Q: What surface of the target, a bacterial DUF4440 domain-containing protein, does this minibinder cover? Here are the sequences.

Target: MSAPEPQDIEREPDRSTARELREVLEDLRRREPIFHRREWGVTHEDFLALTAPDFWEVGASGRRYSRDYVWSALERRYAQDADDPWETSDFQVRATGSSTYLLTYTLTQGDRVTRRLSVWKRRENRWSVLFHQGTPVAAE

Starting binder: MEFSEEELIDLFYAAYRRARESGGSTEELKRVFVEMVAKKFGLSEEEVKVLEENADFFDDLMDILFR

A: It covers a target helix bearing Y69, R76 and R77, strand residues including E57, R63, Y65 and R112, and nearby loops. Every structure, gain, loss and tie described here is a computational estimate, not a measurement.

Q: The first round tries G24Y and T26N. What happens?

A: The pair is predicted to impair binding. Y24 reaches from a binder loop to target P85. N26, in helix 2, still hydrogen-bonds to target D111 but loses threonine's backbone bond to it. Binder R20's salt bridge to target D83 also goes, so the losses may outweigh the new contact.

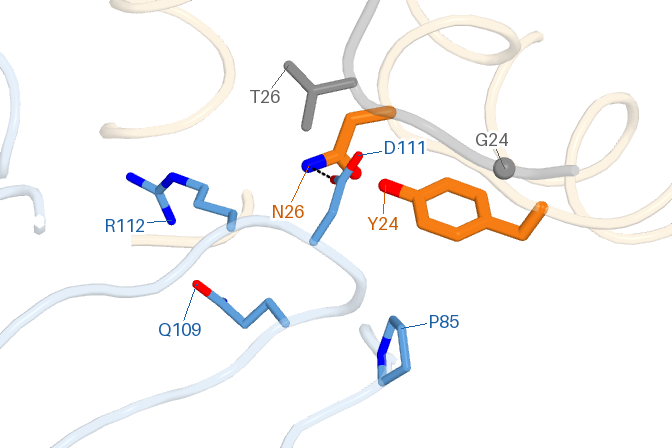
G24Y and T26N near target P85 and D111, with old side chains gray, new ones orange and target residues blue. Throughout, dashed lines are the polar contacts of just the one model drawn; only those that persist from model to model count as bonds in the text.

Q: What about D63N with F66G, both in helix 4?

A: Computed binding goes down sharply, and no reliable placement emerges. Binder D63 had hydrogen-bonded to target A60, S61 and Y65 and formed a salt bridge with R112. Asparagine lacks that charge, while glycine may loosen the backbone that bonds to target H36 and Q109.

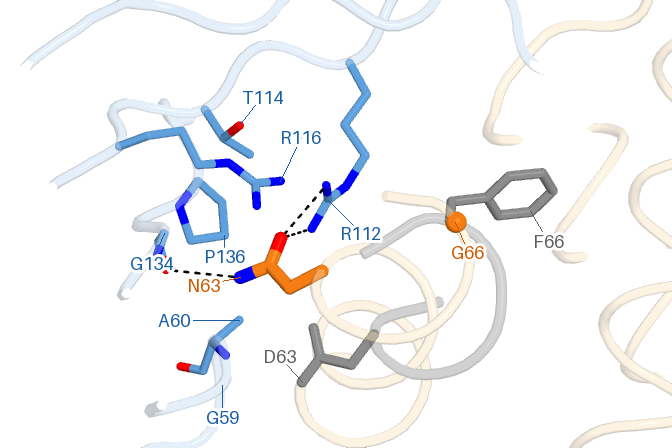
D63N and F66G near target A60, R112 and R116.

Q: And S25G with F66Y?

A: This scores far below the incumbent, the best design so far. The binder shifts, and the backbone at 66 bonds to target R77 instead of H36 and Q109. G25 loses a faint loop contact with target D111. Either the added hydroxyl or the more flexible loop could be responsible.

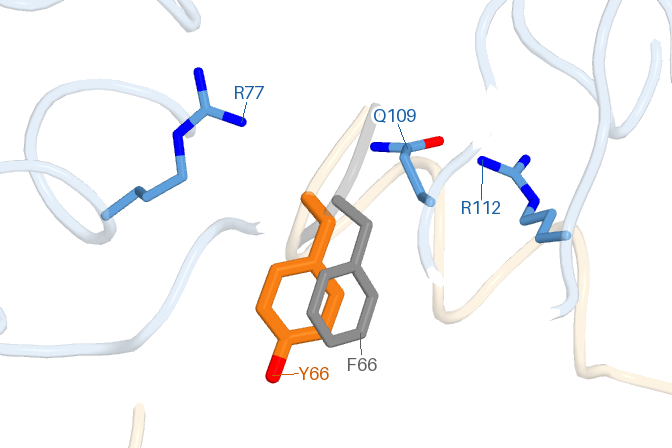
F66Y near target R77, Q109 and R112.

Q: How do E6R and D63R fare?

A: They are predicted to impair binding severely, leaving no dependable docking position. Binder E6, in helix 1, had grazed target R76, and D63 had paired with target R112. Both replacements bring positive charge toward arginines, so repulsion is plausible.

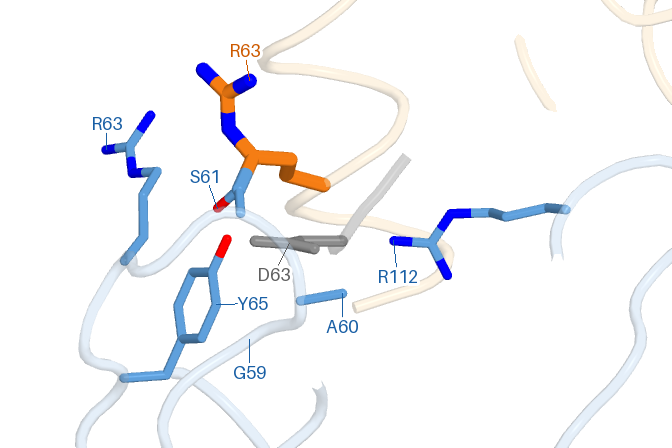
D63R near target S61, R63, Y65 and R112.

Q: Next, L65Y and R67I?

A: Computed binding goes down a long way. Binder Y65 gains a backbone bond to target R77, which leucine only brushed. At the binder's tip, I67 lies against target F35, E57 and V70, giving up the E57 salt bridge and backbone bonds to R112 and R116. Binder D63 loses its salt bridge too, suggesting a wider disturbance.

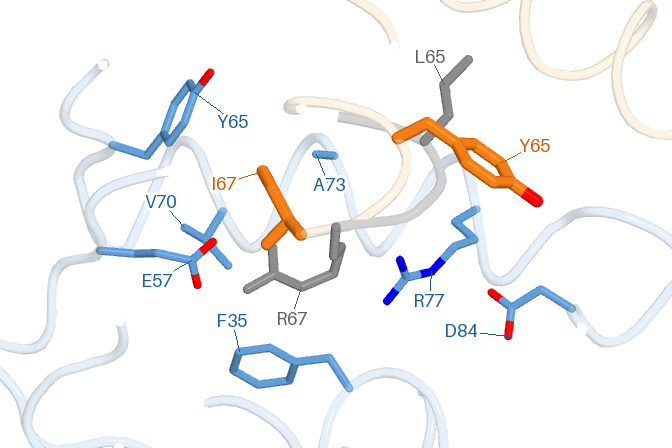
L65Y and R67I near target F35, E57, V70 and R77.

Q: What of L65F and R67E?

A: The design scores below the incumbent. Binder F65 bonds to target R77 through its backbone, while E67 trades arginine's contacts for a backbone bond to target H36. An acid cannot form the salt bridge with target E57, and binder D63 again loses R112, which may matter more.

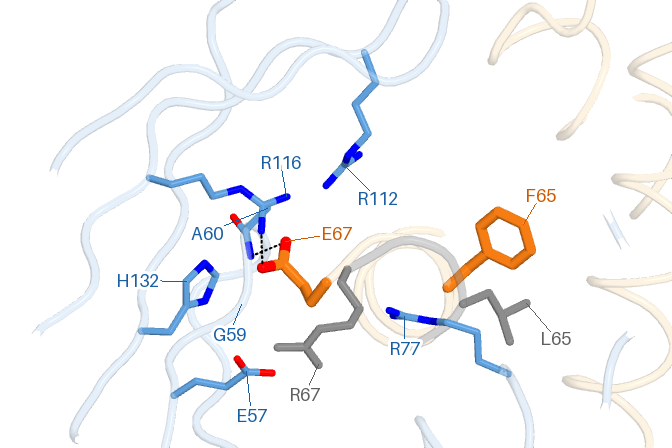
L65F and R67E near target E57, R77 and R112.

Q: And E5K with S25R?

A: Computed binding goes down. K5, in helix 1, keeps the hydrogen bond to target Y69, and R25 only skims target D111, as serine did. These contacts explain little, though binder R67 loses its hold on target F35 and R112.

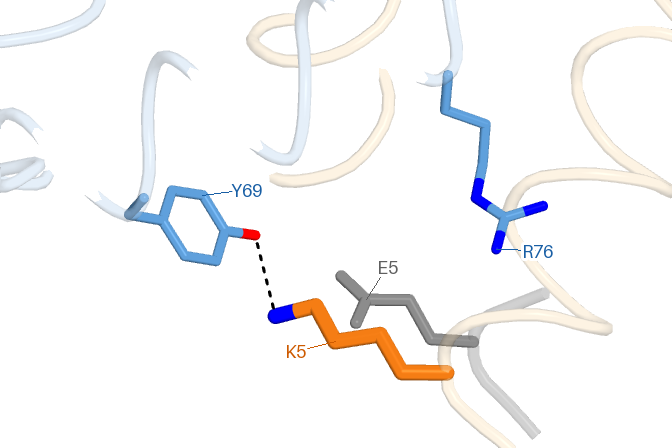
E5K near target Y69 and R76.

Q: What do E5M and D63L do?

A: They score far below the incumbent. Binder M5 loses the bond to target Y69. L63 settles against target Y65, Y69 and A73, abandoning aspartate's polar network. Hydrophobic contact seems a poor substitute here.

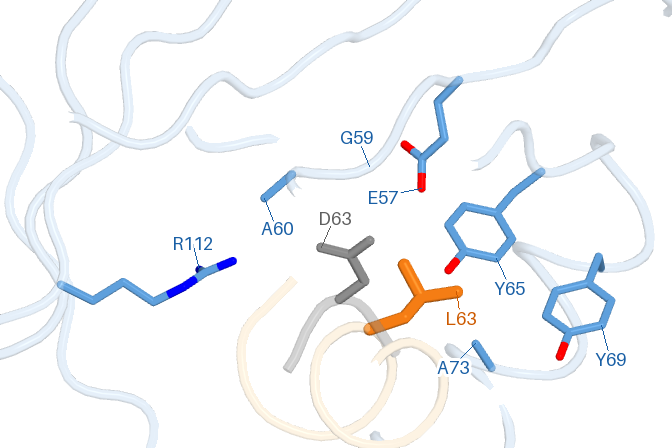
D63L near target Y65, Y69, A73 and R112.

Q: How about Y13N and S25Y?

A: This round is predicted to impair binding greatly. Y13, in helix 1, had rested across target R77, Q80 and A82, whereas the smaller asparagine reaches only Q80, with a hydrogen bond. Binder Y25 meets target Q109 and G110, apparently without making up for the lost ring.

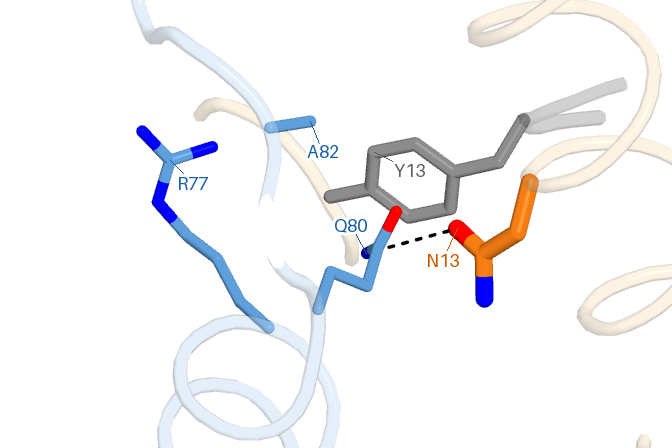
Y13N near target R77, Q80 and A82.

Q: And Y16L with D63F?

A: Computed binding goes down. L16, in helix 1, loses light contacts with target D83 and P85. Binder F63 spreads over a broad patch including target Y65, Y69 and V70, but its ring cannot reproduce aspartate's hydrogen bonds or salt bridge, a likely cost.

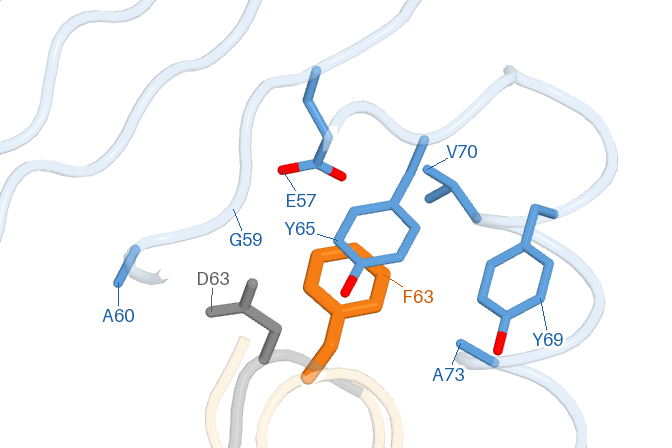
D63F near target Y65, Y69, V70 and A73.

Q: What follows from Y13R and R67M?

A: The pair scores below the incumbent. Binder R13 still touches target R77 and Q80, but loses A82 and puts like charge beside R77. M67 lies against target E57, Y65 and V70, with no salt bridge and with its backbone bonds moved to H36 and R77. Either could contribute.

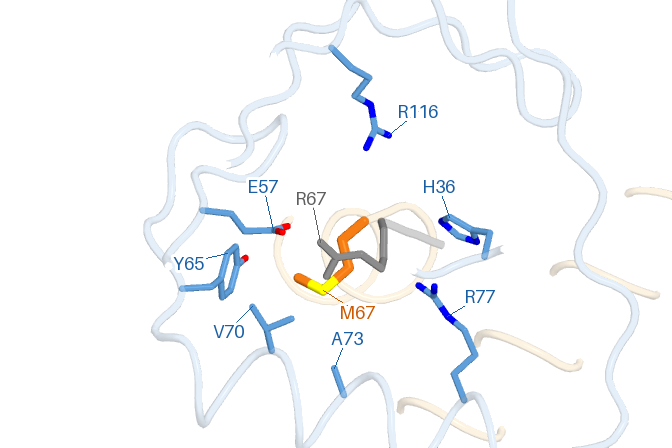
R67M near target H36, E57, V70 and R77.

Q: What about E6W with L65Y?

A: Computed binding goes down steeply. The binder changes position, with W6 grazing target D83 instead of R76, and its Y65 only brushing target R77 and A82. Neither ring finds a firm seat, so their bulk may disrupt the original fit.

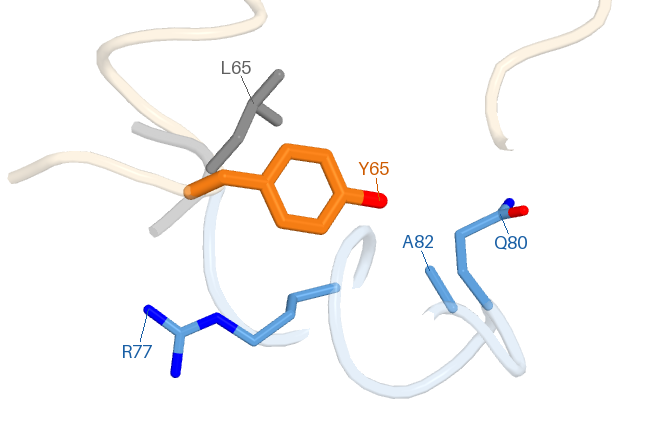
L65Y near target R77, Q80 and A82.

Q: And D60A with M62Q, in helix 4?

A: They are predicted to improve binding, and this design becomes the incumbent. Binder A60 still touches target R63 but gives up the salt bridge, while Q62 grazes target R112 as methionine did. The contacts don't explain the gain. Alanine's preference for helices might help, but neither replacement is tested alone.

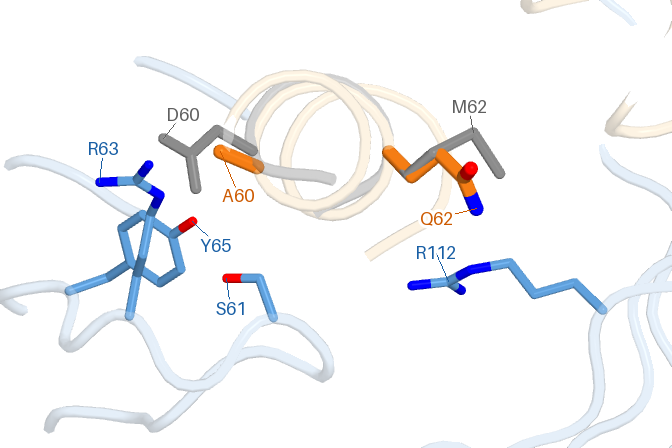
D60A and M62Q near target R63 and R112.

Q: How do D59A and L65V fare on that background?

A: Computed binding goes up, and both are carried forward. Binder A59 keeps the contact with target S61, and V65 keeps the backbone bond to target R77 that leucine makes in the incumbent. Binder E5, E6 and Y16 gain contacts with target Y69, R76 and D84, respectively. Smaller side chains may let the binder settle better.

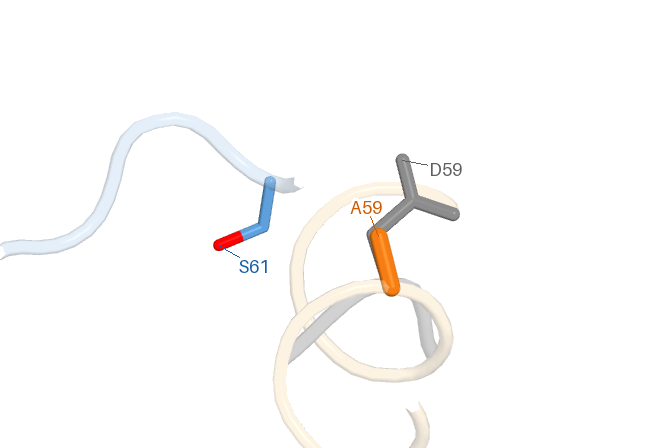
D59A beside target S61.

Q: What about E6D and R67G?

A: Computed binding stays about level, so the incumbent stands. Binder D6 preserves the salt bridge that E6 now makes with target R76. G67 loses target F35 and E57 but retains the backbone bonds to R112 and R116, which may matter more than the side chain.

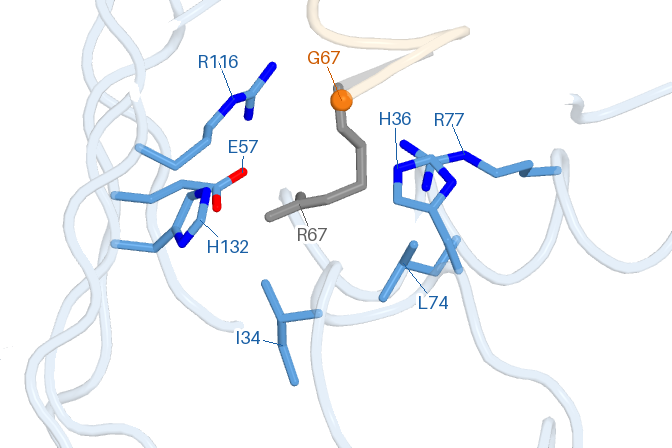
R67G near target E57, R77 and R116.

Q: And I64V with R67G?

A: This scores about even with the incumbent, which remains. V64, in helix 4, keeps isoleucine's contact with target Y69 and adds a backbone bond to target R77, so a smaller branched side chain seems adequate. G67 again preserves its backbone bonds.

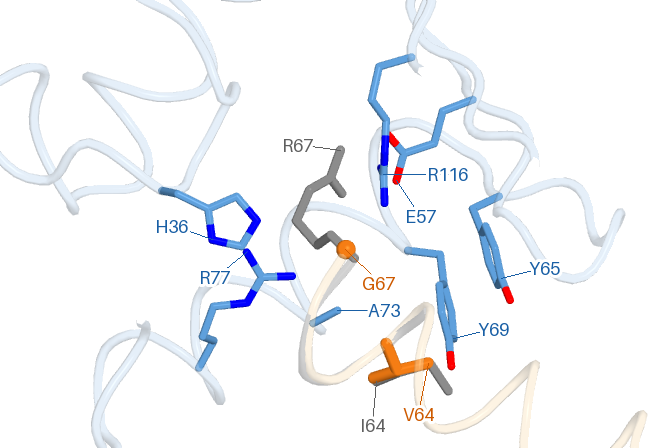
I64V and R67G near target E57, Y69 and R77.

Q: What do I9W and S25A bring?

A: They are predicted to impair binding heavily. Binder I9 had nestled against target R76, but tryptophan finds no stable partner, and A25 loses its slight contact with target D111. The binder moves, and its E5 and E6 lose contacts too. The large ring may not fit, though A25 could share the blame.

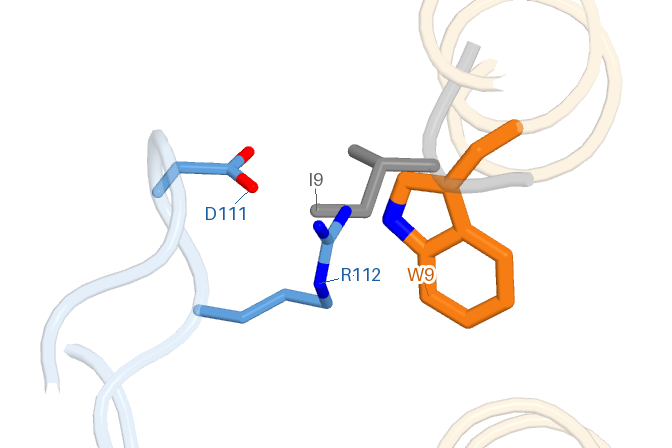
I9W, with the old binder laid onto the new pose and target D111 and R112 drawn.

Q: How about Y16L with R67G?

A: Computed binding is essentially unchanged, and neither is kept. Binder L16 loses tyrosine's contacts with target A82 and D84, while G67 holds its backbone bonds to target R112 and R116. Both original side chains appear dispensable here.

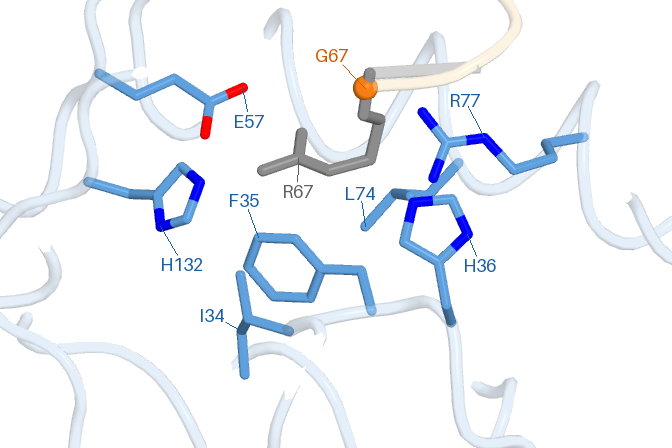
R67G near target F35, H36, E57 and R77.

Q: Which design is best overall?

A: The one carrying D59A, D60A, M62Q and L65V. It scores far above the start, with a confidently predicted interface.

Final binder: MEFSEEELIDLFYAAYRRARESGGSTEELKRVFVEMVAKKFGLSEEEVKVLEENADFFAALQDIVFR

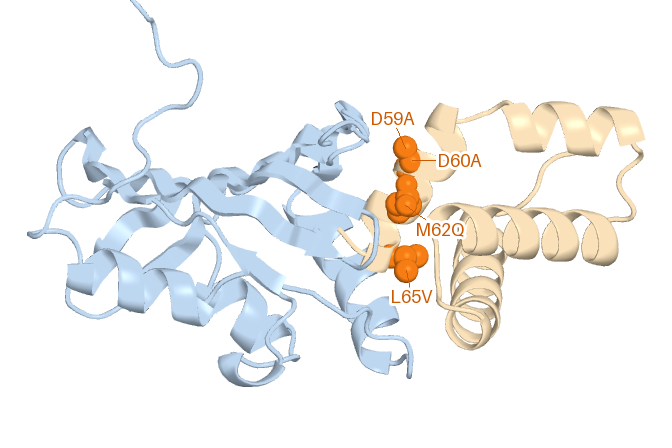
The final complex, with the target pale blue, the binder pale orange and the changed side chains as orange spheres.

Q: What does this target want from a binder?

A: Replacements come in pairs, so single-position lessons are inferences. The predictions favor aspartate at binder position 63, bonding to target A60, S61, Y65 and R112; every round replacing it scores lower. Along helix 1, they favor E5 against target Y69, an acid at 6 and isoleucine at 9 beside R76, and Y13 across R77, Q80 and A82. Binder T26 holds target D111, with S25 retained beside it.

In helix 4, they favor alanines at 59 and 60 alongside Q62, isoleucine or valine at 64, valine at 65 and phenylalanine at 66. Arginine or glycine suits 67, both preserving backbone bonds to target R112 and R116. They disfavor rings at binder positions 6, 9 and 65, positive charge facing the target's arginines, and trading the polar network at 63 for hydrophobic contact.